Side-chain replacements in a minibinder against a Pseudomonas nucleotidyltransferase domain-containing protein

This site on the Pseudomonas nucleotidyltransferase domain-containing protein mixes hydrophobic side chains with acidic and basic ones across helices, strands and loops. A binder must cover the nonpolar surface without stranding nearby charges. All structures and outcomes here are computed, and no affinity has been measured.

Target sequence: MINSYKEDLSYKEDLLIYGFGSYFNGRTEFQDIDLLIVHDNTDEKSCTFAIKLKEIFSTQINDAHISILSKKEVMQLDFIRKSKSILIGSVSSNAMSIEAIAIREKIIGQHPAPSRNTHNVEM

Starting binder, a helical design of 64 residues: MSREEREEREEREIREFLDELARKMGPEQQEEVYEFLLMRLNAGSSPASRYKQFRTLRRIYESD

The two are predicted to dock like this:
């Protein structure tokens, strides 16, 4: 039994999940849920973890628009500062399915009272 | 004008941005980063979704 992709303790990374845009800036009205996945390196394995995580979020969060950058790319673009991104949490490459559920719940729970106006049918 | 012409222009814009980002990365990883940038941008996306993703990245890059 070879489980190197799960039990390869010599390679593990934590992927960081940020939110930006109107959904995360306290607006009661929003269009899309803007997310950024940040991974460690620009090699095939690191990118594959990020791509898999994007697939998980895309199937489980409606209206999500998900970008993927490495840590170096985030710094080169000054992305976190310019986008005013907030850190939602992290997901271990060894436990993506379980930990993505917790992150999804944090993302969905960002609605303090976001739909009160949209649920009120005006008469 | 046509959908095909618009998609070709959009694809060109995306590649030009990726070229710019790849140039900002260190020379030891420039080619590898470019290829993997494109892979990540394309992941699970229609052409329209890919272009919307790109426009978000470019908007942030160009902002102050």
């Amino acid at each position: 039994m070879i489980n190197s992709y799960k039990e390869d303790l010599s390679y593990k990374e934590d992927l960081l999940i940020y939110g930006f845009g109107s959904y995360f800036n306290g607006r009661t009205e929003f269009q899309d849920i803007d997310l950024l996945i940040v991974h460690d390196n620009t090699d095939e394995k690191s990118c594959t973890f990020a791509i898999k995580l994007k697939e998980i979020f895309s199937t489980q969060i409606n209206d999500a628009h998900i970008s993927i950058l490495s840590k170096k790319e985030v710094m080169q673009l000054d992305f976190i500062r310019k986008s005013k991104s907030i850190l939602i949490g992290s997901v271990s490459s060894n436990a993506m399915s379980i930990e993505a559920i917790a992150i999804r719940e944090k993302i969905i729970g960002q609605h303090p009272a976001p739909s009160r106006n949209t649920h009120n049918v005006e008469m | 004008m046509s959908r095909e012409e618009r998609e070709e222009r959009e694809e060109r814009e995306i590649r030009e941005f990726l070229d710019e980002l790849a140039r900002k990365m260190g020379p030891e990883q420039q080619e590898e980063v470019y290829e993997f940038l494109l892979m990540r941008l394309n992941a699970g996306s229609s052409p329209a979704s890919r272009y919307k993703q790109f426009r978000t990245l470019r908007r942030i890059y160009e902002s102050d």

Each step modifies the parent sequence, meaning the best design so far. Replacements are always in the binder.

1. K24T+Y61D. Lys24 in helix 1 grazes target Gln76, while Tyr61 in helix 3 rests on target Leu77 and makes a backbone hydrogen bond to Lys82. The predicted effect is strongly negative. No reliable pose emerges, perhaps because a short carboxylate covers leucine poorly.

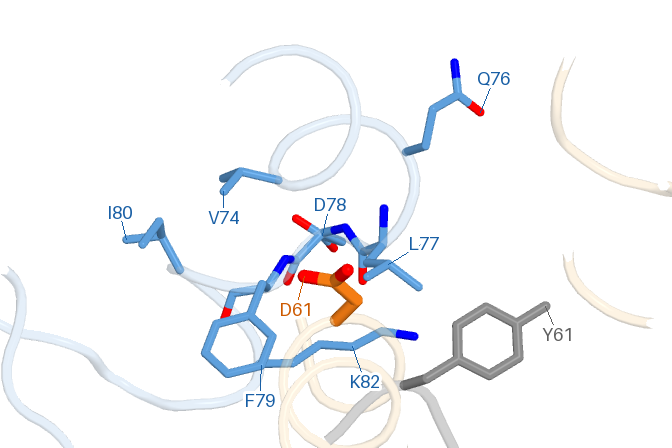
Y61D overlaid on the parent pose near target Leu77 and Lys82, with the old side chain gray, the new one orange and target residues blue. Here and below, any dashes link polar atoms that lie close in one sampled model; the description keeps to bonds found in a majority of the models.

2. R40L+K52Y. Arg40 in helix 2 lies against target Cys47, Ile51 and Ile68, hydrogen-bonds to His39 and pairs with Glu73. Lys52 in helix 3 pairs with target Asp32 and touches His65. The pair has a large negative predicted effect. Placement becomes uncertain, plausibly because neither new residue can form a salt bridge.

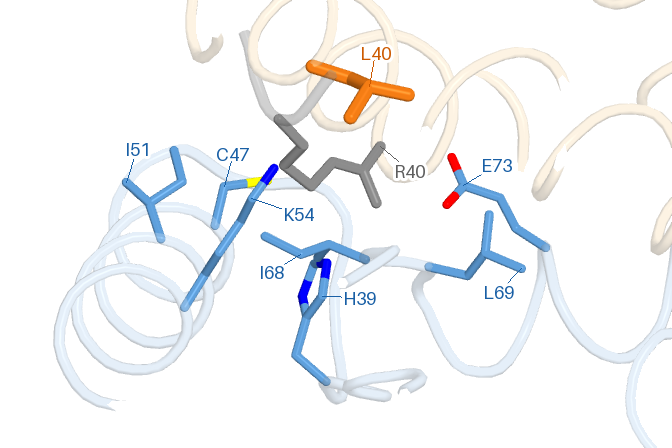
R40L overlaid on the parent pose near target His39, Ile51 and Glu73.

3. R40L+S63W. The same arginine changes together with Ser63, a loop residue with a backbone hydrogen bond to target Lys82. The predicted effect is sharply negative, and the complex cannot be modelled confidently. The shared loss of Arg40 suggests a cause, although tryptophan's bulk may contribute.

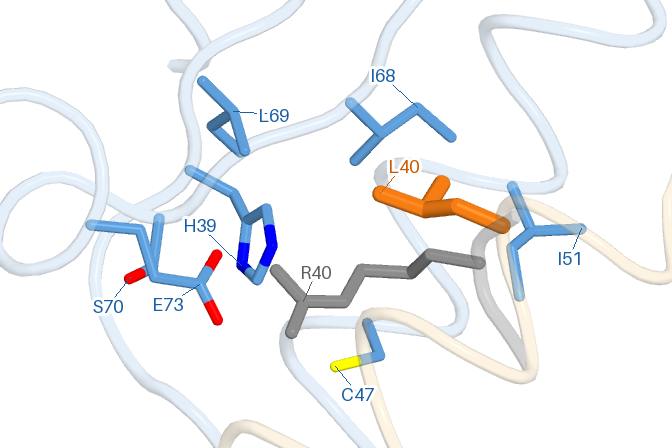
R40L overlaid on the parent pose near target Cys47, Ile68 and Glu73.

4. M25E+Q29H. Met25 in helix 1 lies across target Lys72, Glu73 and Gln76, and loop residue Gln29 hydrogen-bonds to that lysine. The predicted effect is negative. Glu25 pairs with Lys72, but His29 finds no steady partner. The new salt bridge apparently cannot repay the lost packing and hydrogen bond.

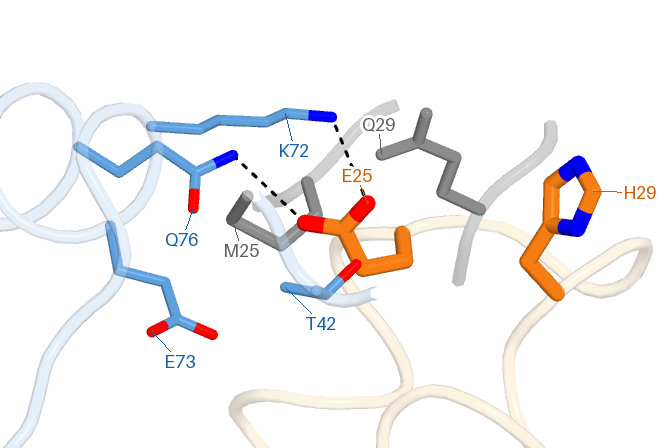
M25E+Q29H beside target Lys72, Glu73 and Gln76.

5. E32M+Y61E. Glu32 in helix 2 brushes target Thr42, and Tyr61 covers target Leu77. A strongly negative effect is predicted. Met32 makes no lasting contact. Glu61 still reaches Leu77, but its backbone bond to Lys82 is absent and binder Leu57 leaves target Phe79, suggesting a loosened hydrophobic patch.

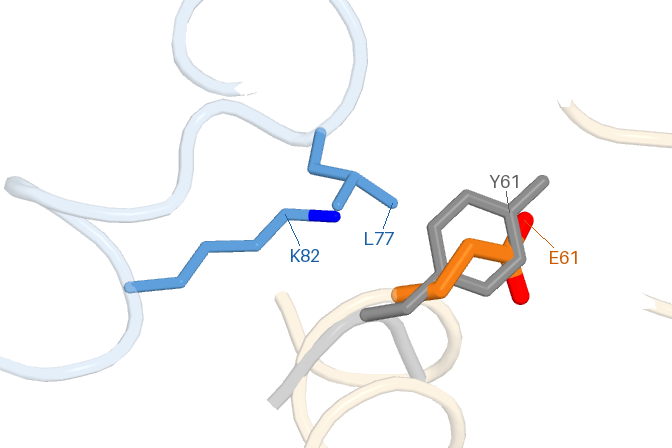
Y61E beside target Leu77 and Lys82.

6. E32M+R40H+S63E. These residues respectively skim target Thr42, reach past Ile51 to Glu73, and bond to Lys82 through backbone. The predicted effect is negative and large, with no dependable pose. Histidine, shorter and mostly neutral, is probably a poor stand-in for arginine, though the other replacements confound that reading.

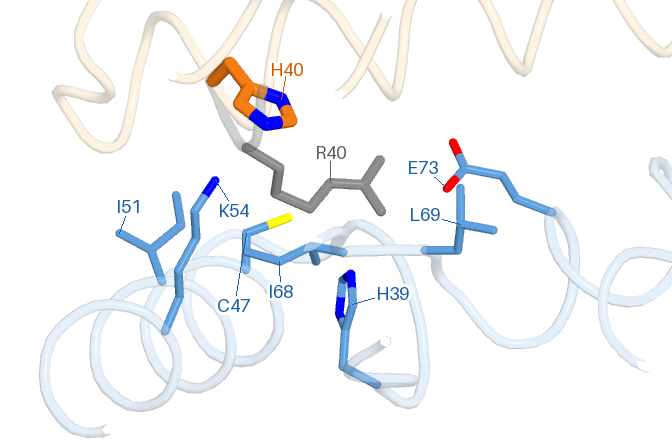
R40H near target His39, Ile51 and Glu73.

7. M25L+Q29G+Q53E. Met25 and Gln29 engage the target around Lys72, while Gln53 in helix 3 hydrogen-bonds to target Lys54. Together they give a negative predicted effect. Glu53 forms a salt bridge with Lys54, but Leu25 only grazes Gln76, Gly29 has no steady contact, and binder Ala43 loses its backbone bond to Lys54. These losses may outweigh the charge pair.

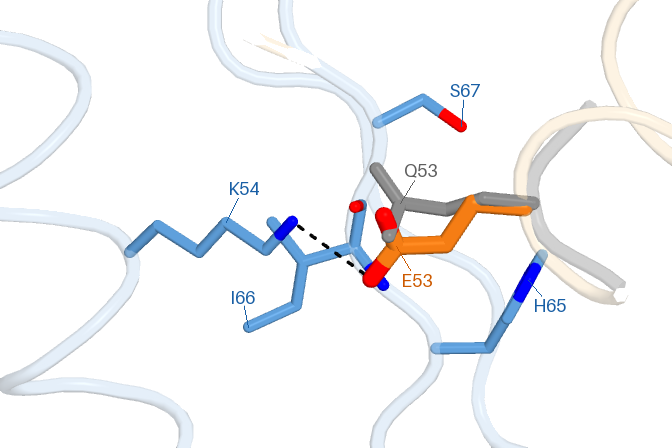
Q53E beside target Lys54, His65 and Ile66.

8. K52E+Y61K. Lys52 pairs with target Asp32, and Tyr61 sits on target Leu77. The effect is predicted to be strongly negative. No trustworthy pose results. Each replacement could bring like charges together, Glu52 near target Asp32 and Lys61 near target Lys82.

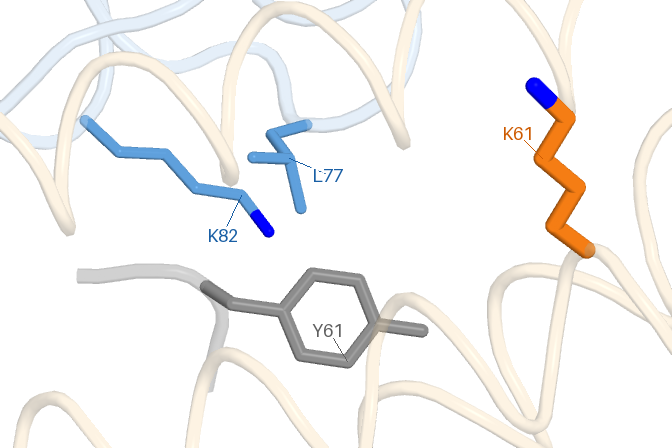
Y61K overlaid on the parent pose near target Leu77 and Lys82.

9. L21I+T56F. Leu21 in helix 1 touches target Leu77, and Thr56 in helix 3 touches target Phe20. A large negative predicted effect follows, and the binder's position is unresolved. Phenylalanine may crowd the site, or isoleucine's branching may disturb helix packing.

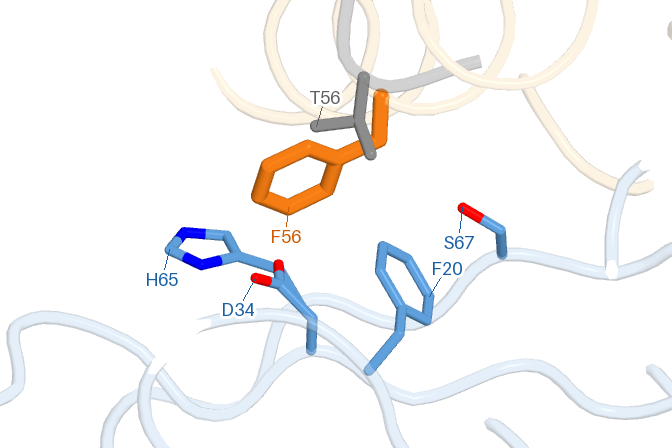
T56F overlaid on the parent pose near target Phe20 and His65.

10. A43K+T56S+Y61Q. Loop residue Ala43 touches target Ile51 and makes a backbone bond to Lys54, while Thr56 and Tyr61 meet target Phe20 and Leu77. The predicted effect is heavily negative. No pose is credible, possibly because nonpolar surface is lost and a positive charge approaches target Lys54.

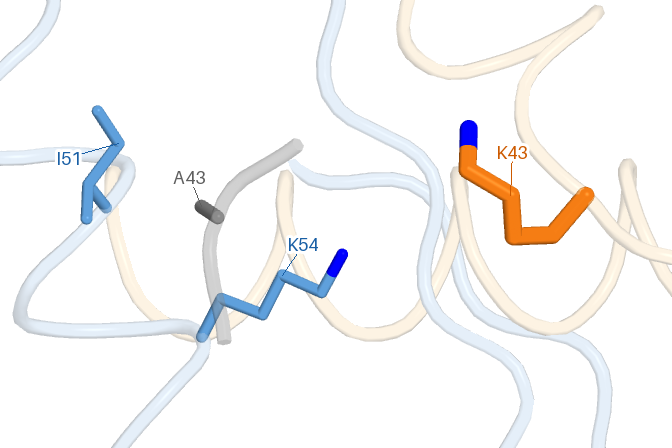
A43K overlaid on the parent pose near target Ile51 and Lys54.

11. V33R+M39I. In helix 2, Val33 rests on target Thr42, and Met39 on target Cys47 and Ile51. The predicted effect is negative by a wide margin. Arg33 merely brushes Glu73, and Ile39 scarcely reaches Ile51. Binder Gln29, Phe36 and Ser63 also lose contacts, suggesting that poorer packing shifts the whole binder.

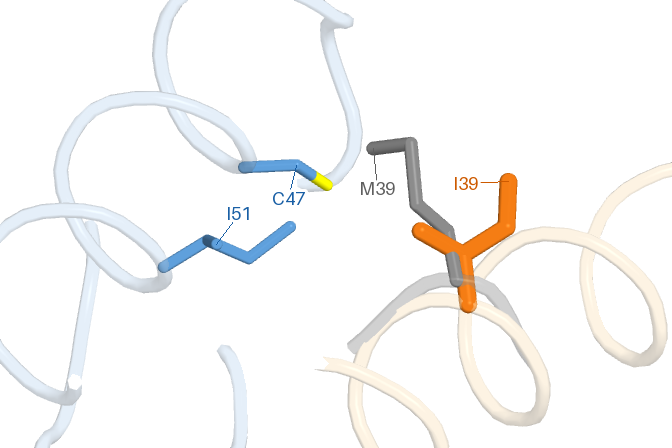
M39I beside target Cys47 and Ile51.

12. S49K+S63A. Ser49 in helix 3 has no steady target contact, and Ser63 bonds through backbone to target Lys82. The predicted effect is strongly positive, and this variant becomes the parent sequence. Lys49 lies against target His65 and hydrogen-bonds to the backbone of Ala64. Ala63 keeps its bond, and binder Arg40 gains a backbone bond to target Lys54. Lysine's reach is a plausible explanation, although neither replacement is tested alone.

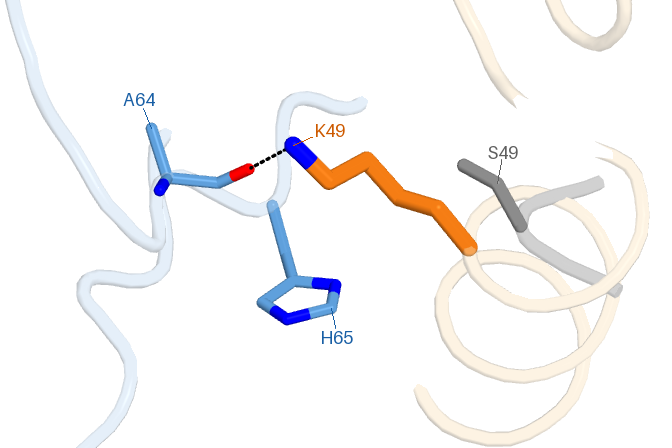
S49K beside target Ala64 and His65.

13. I60A+A63R. Ile60 in helix 3 nestles against target Phe79, Lys82 and Ser83, while Ala63 bonds to Lys82. Here the predicted effect is strongly negative. Ala60 touches Phe20, Phe79 and Ser83, and Arg63 hardly meets Lys82. Binder Lys24, Met25 and Glu32 gain contacts, but Lys49 disengages and Phe36 leaves target Thr42. Reduced hydrophobic bulk or repulsion from Lys82 may displace the helix.

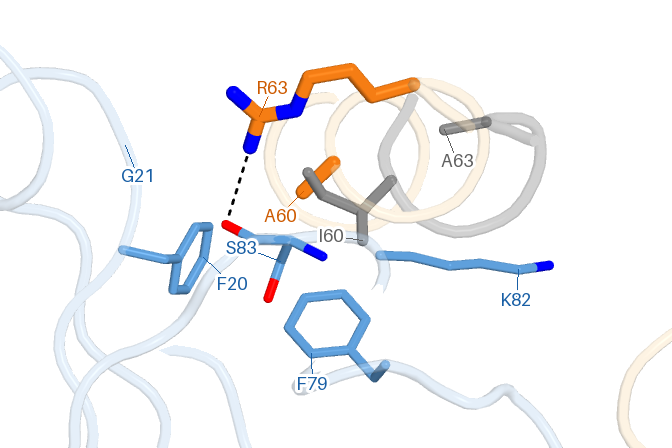
I60A+A63R near target Phe20, Phe79, Lys82 and Ser83.

14. L57A+I60T+Y61H. These helix 3 residues jointly cover target Leu77, Phe79, Lys82 and Ser83. Replacing them has a large negative predicted effect. No convincing pose remains, probably because the smaller or more polar side chains cover this patch poorly.

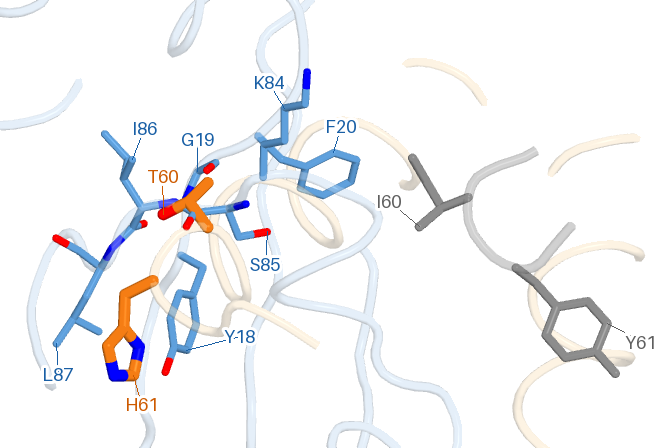
I60T+Y61H overlaid on the parent pose near target Phe20, Lys84 and Ile86.

15. E28L+F36W+Q53E. Loop residue Glu28 has no steady contact, Phe36 in helix 2 spans target Thr42, Asp43, Glu44 and Cys47, and Gln53 bonds to target Lys54. The predicted effect is positive, so all three enter the parent sequence. Leu28 remains unengaged, while Trp36 lies on target Glu44, Cys47 and Ile51. Glu53 pairs with target Lys54, touches His65 and Ile66, and hydrogen-bonds to the Ile66 backbone. Binder Met25 and Gly44 gain backbone bonds to target Gln76 and Ser58, whereas binder Met39 leaves Ile51 and Arg40 stops packing on His39. The larger ring and the charge pair may both help, but step 7 shows that Q53E does not guarantee a gain.

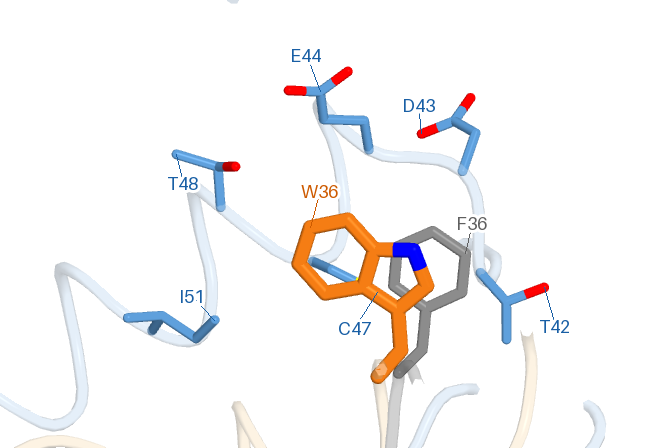
F36W beside target Glu44, Cys47 and Ile51.

16. M25F+E53L+I60E. Met25 covers target Glu73, Gln76 and Leu77, Glu53 pairs with target Lys54, and Ile60 sits against target Phe79. The predicted effect is severely negative, leaving the pose undetermined. Removing a salt bridge while placing charge on a hydrophobic patch offers a likely explanation.

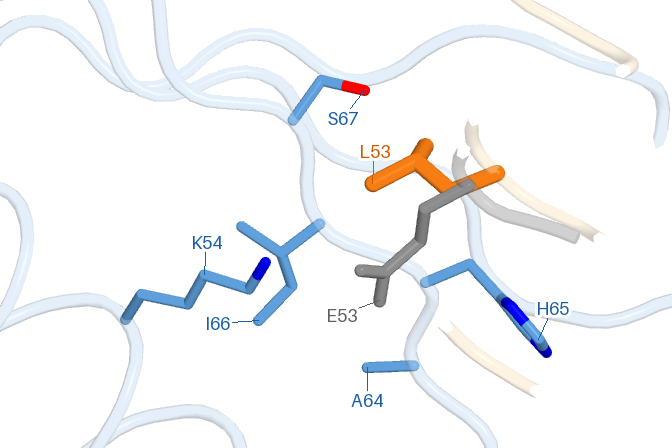
E53L overlaid on the parent pose near target Lys54, His65 and Ile66.

17. M25L+A43G. Met25 packs around target Gln76, and Ala43 touches target Ile51 and bonds to Lys54. The combination gives a large negative predicted effect, without a reliable pose. Leucine may lack methionine's reach, as in step 7, and glycine removes a methyl group while probably loosening the loop.

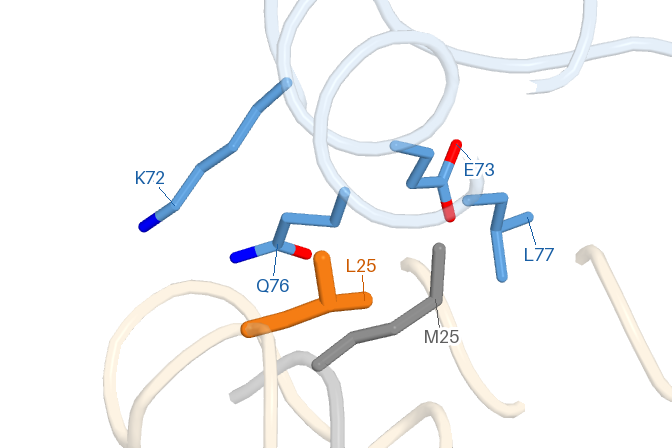
M25L near target Glu73, Gln76 and Leu77.

The best design is that of step 15, carrying E28L+F36W+S49K+Q53E+S63A. It ranks far above the start, and its interface is predicted with confidence.

Final binder: MSREEREEREEREIREFLDELARKMGPLQQEEVYEWLLMRLNAGSSPAKRYKEFRTLRRIYEAD

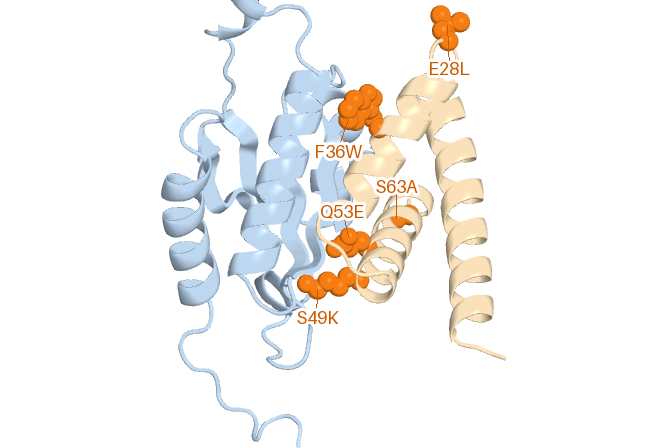
The final complex, with the target pale blue, the binder pale orange and side chains that differ from the start as orange spheres.

Because replacements always come in groups, preferences at single positions are inferences. The predictions favor hydrophobic coverage of target Leu77 and Phe79 by binder Met25, Leu57, Ile60 and Tyr61, with modestly sized Thr56 on target Phe20. Around target Cys47 and Ile51, they favor a large aromatic at binder position 36, alanine at 43, and an arginine at 40 that also reaches target Glu73. Along the target strand from Ala64 to Ile66, they favor long lysines at binder positions 49 and 52 and a glutamate at 53 paired with target Lys54. A small residue at binder position 63 suits the backbone bond to target Lys82. The predictions argue against replacing Arg40 or Met25, shrinking or charging the hydrophobic face of helix 3, and giving up established packing for a lone salt bridge.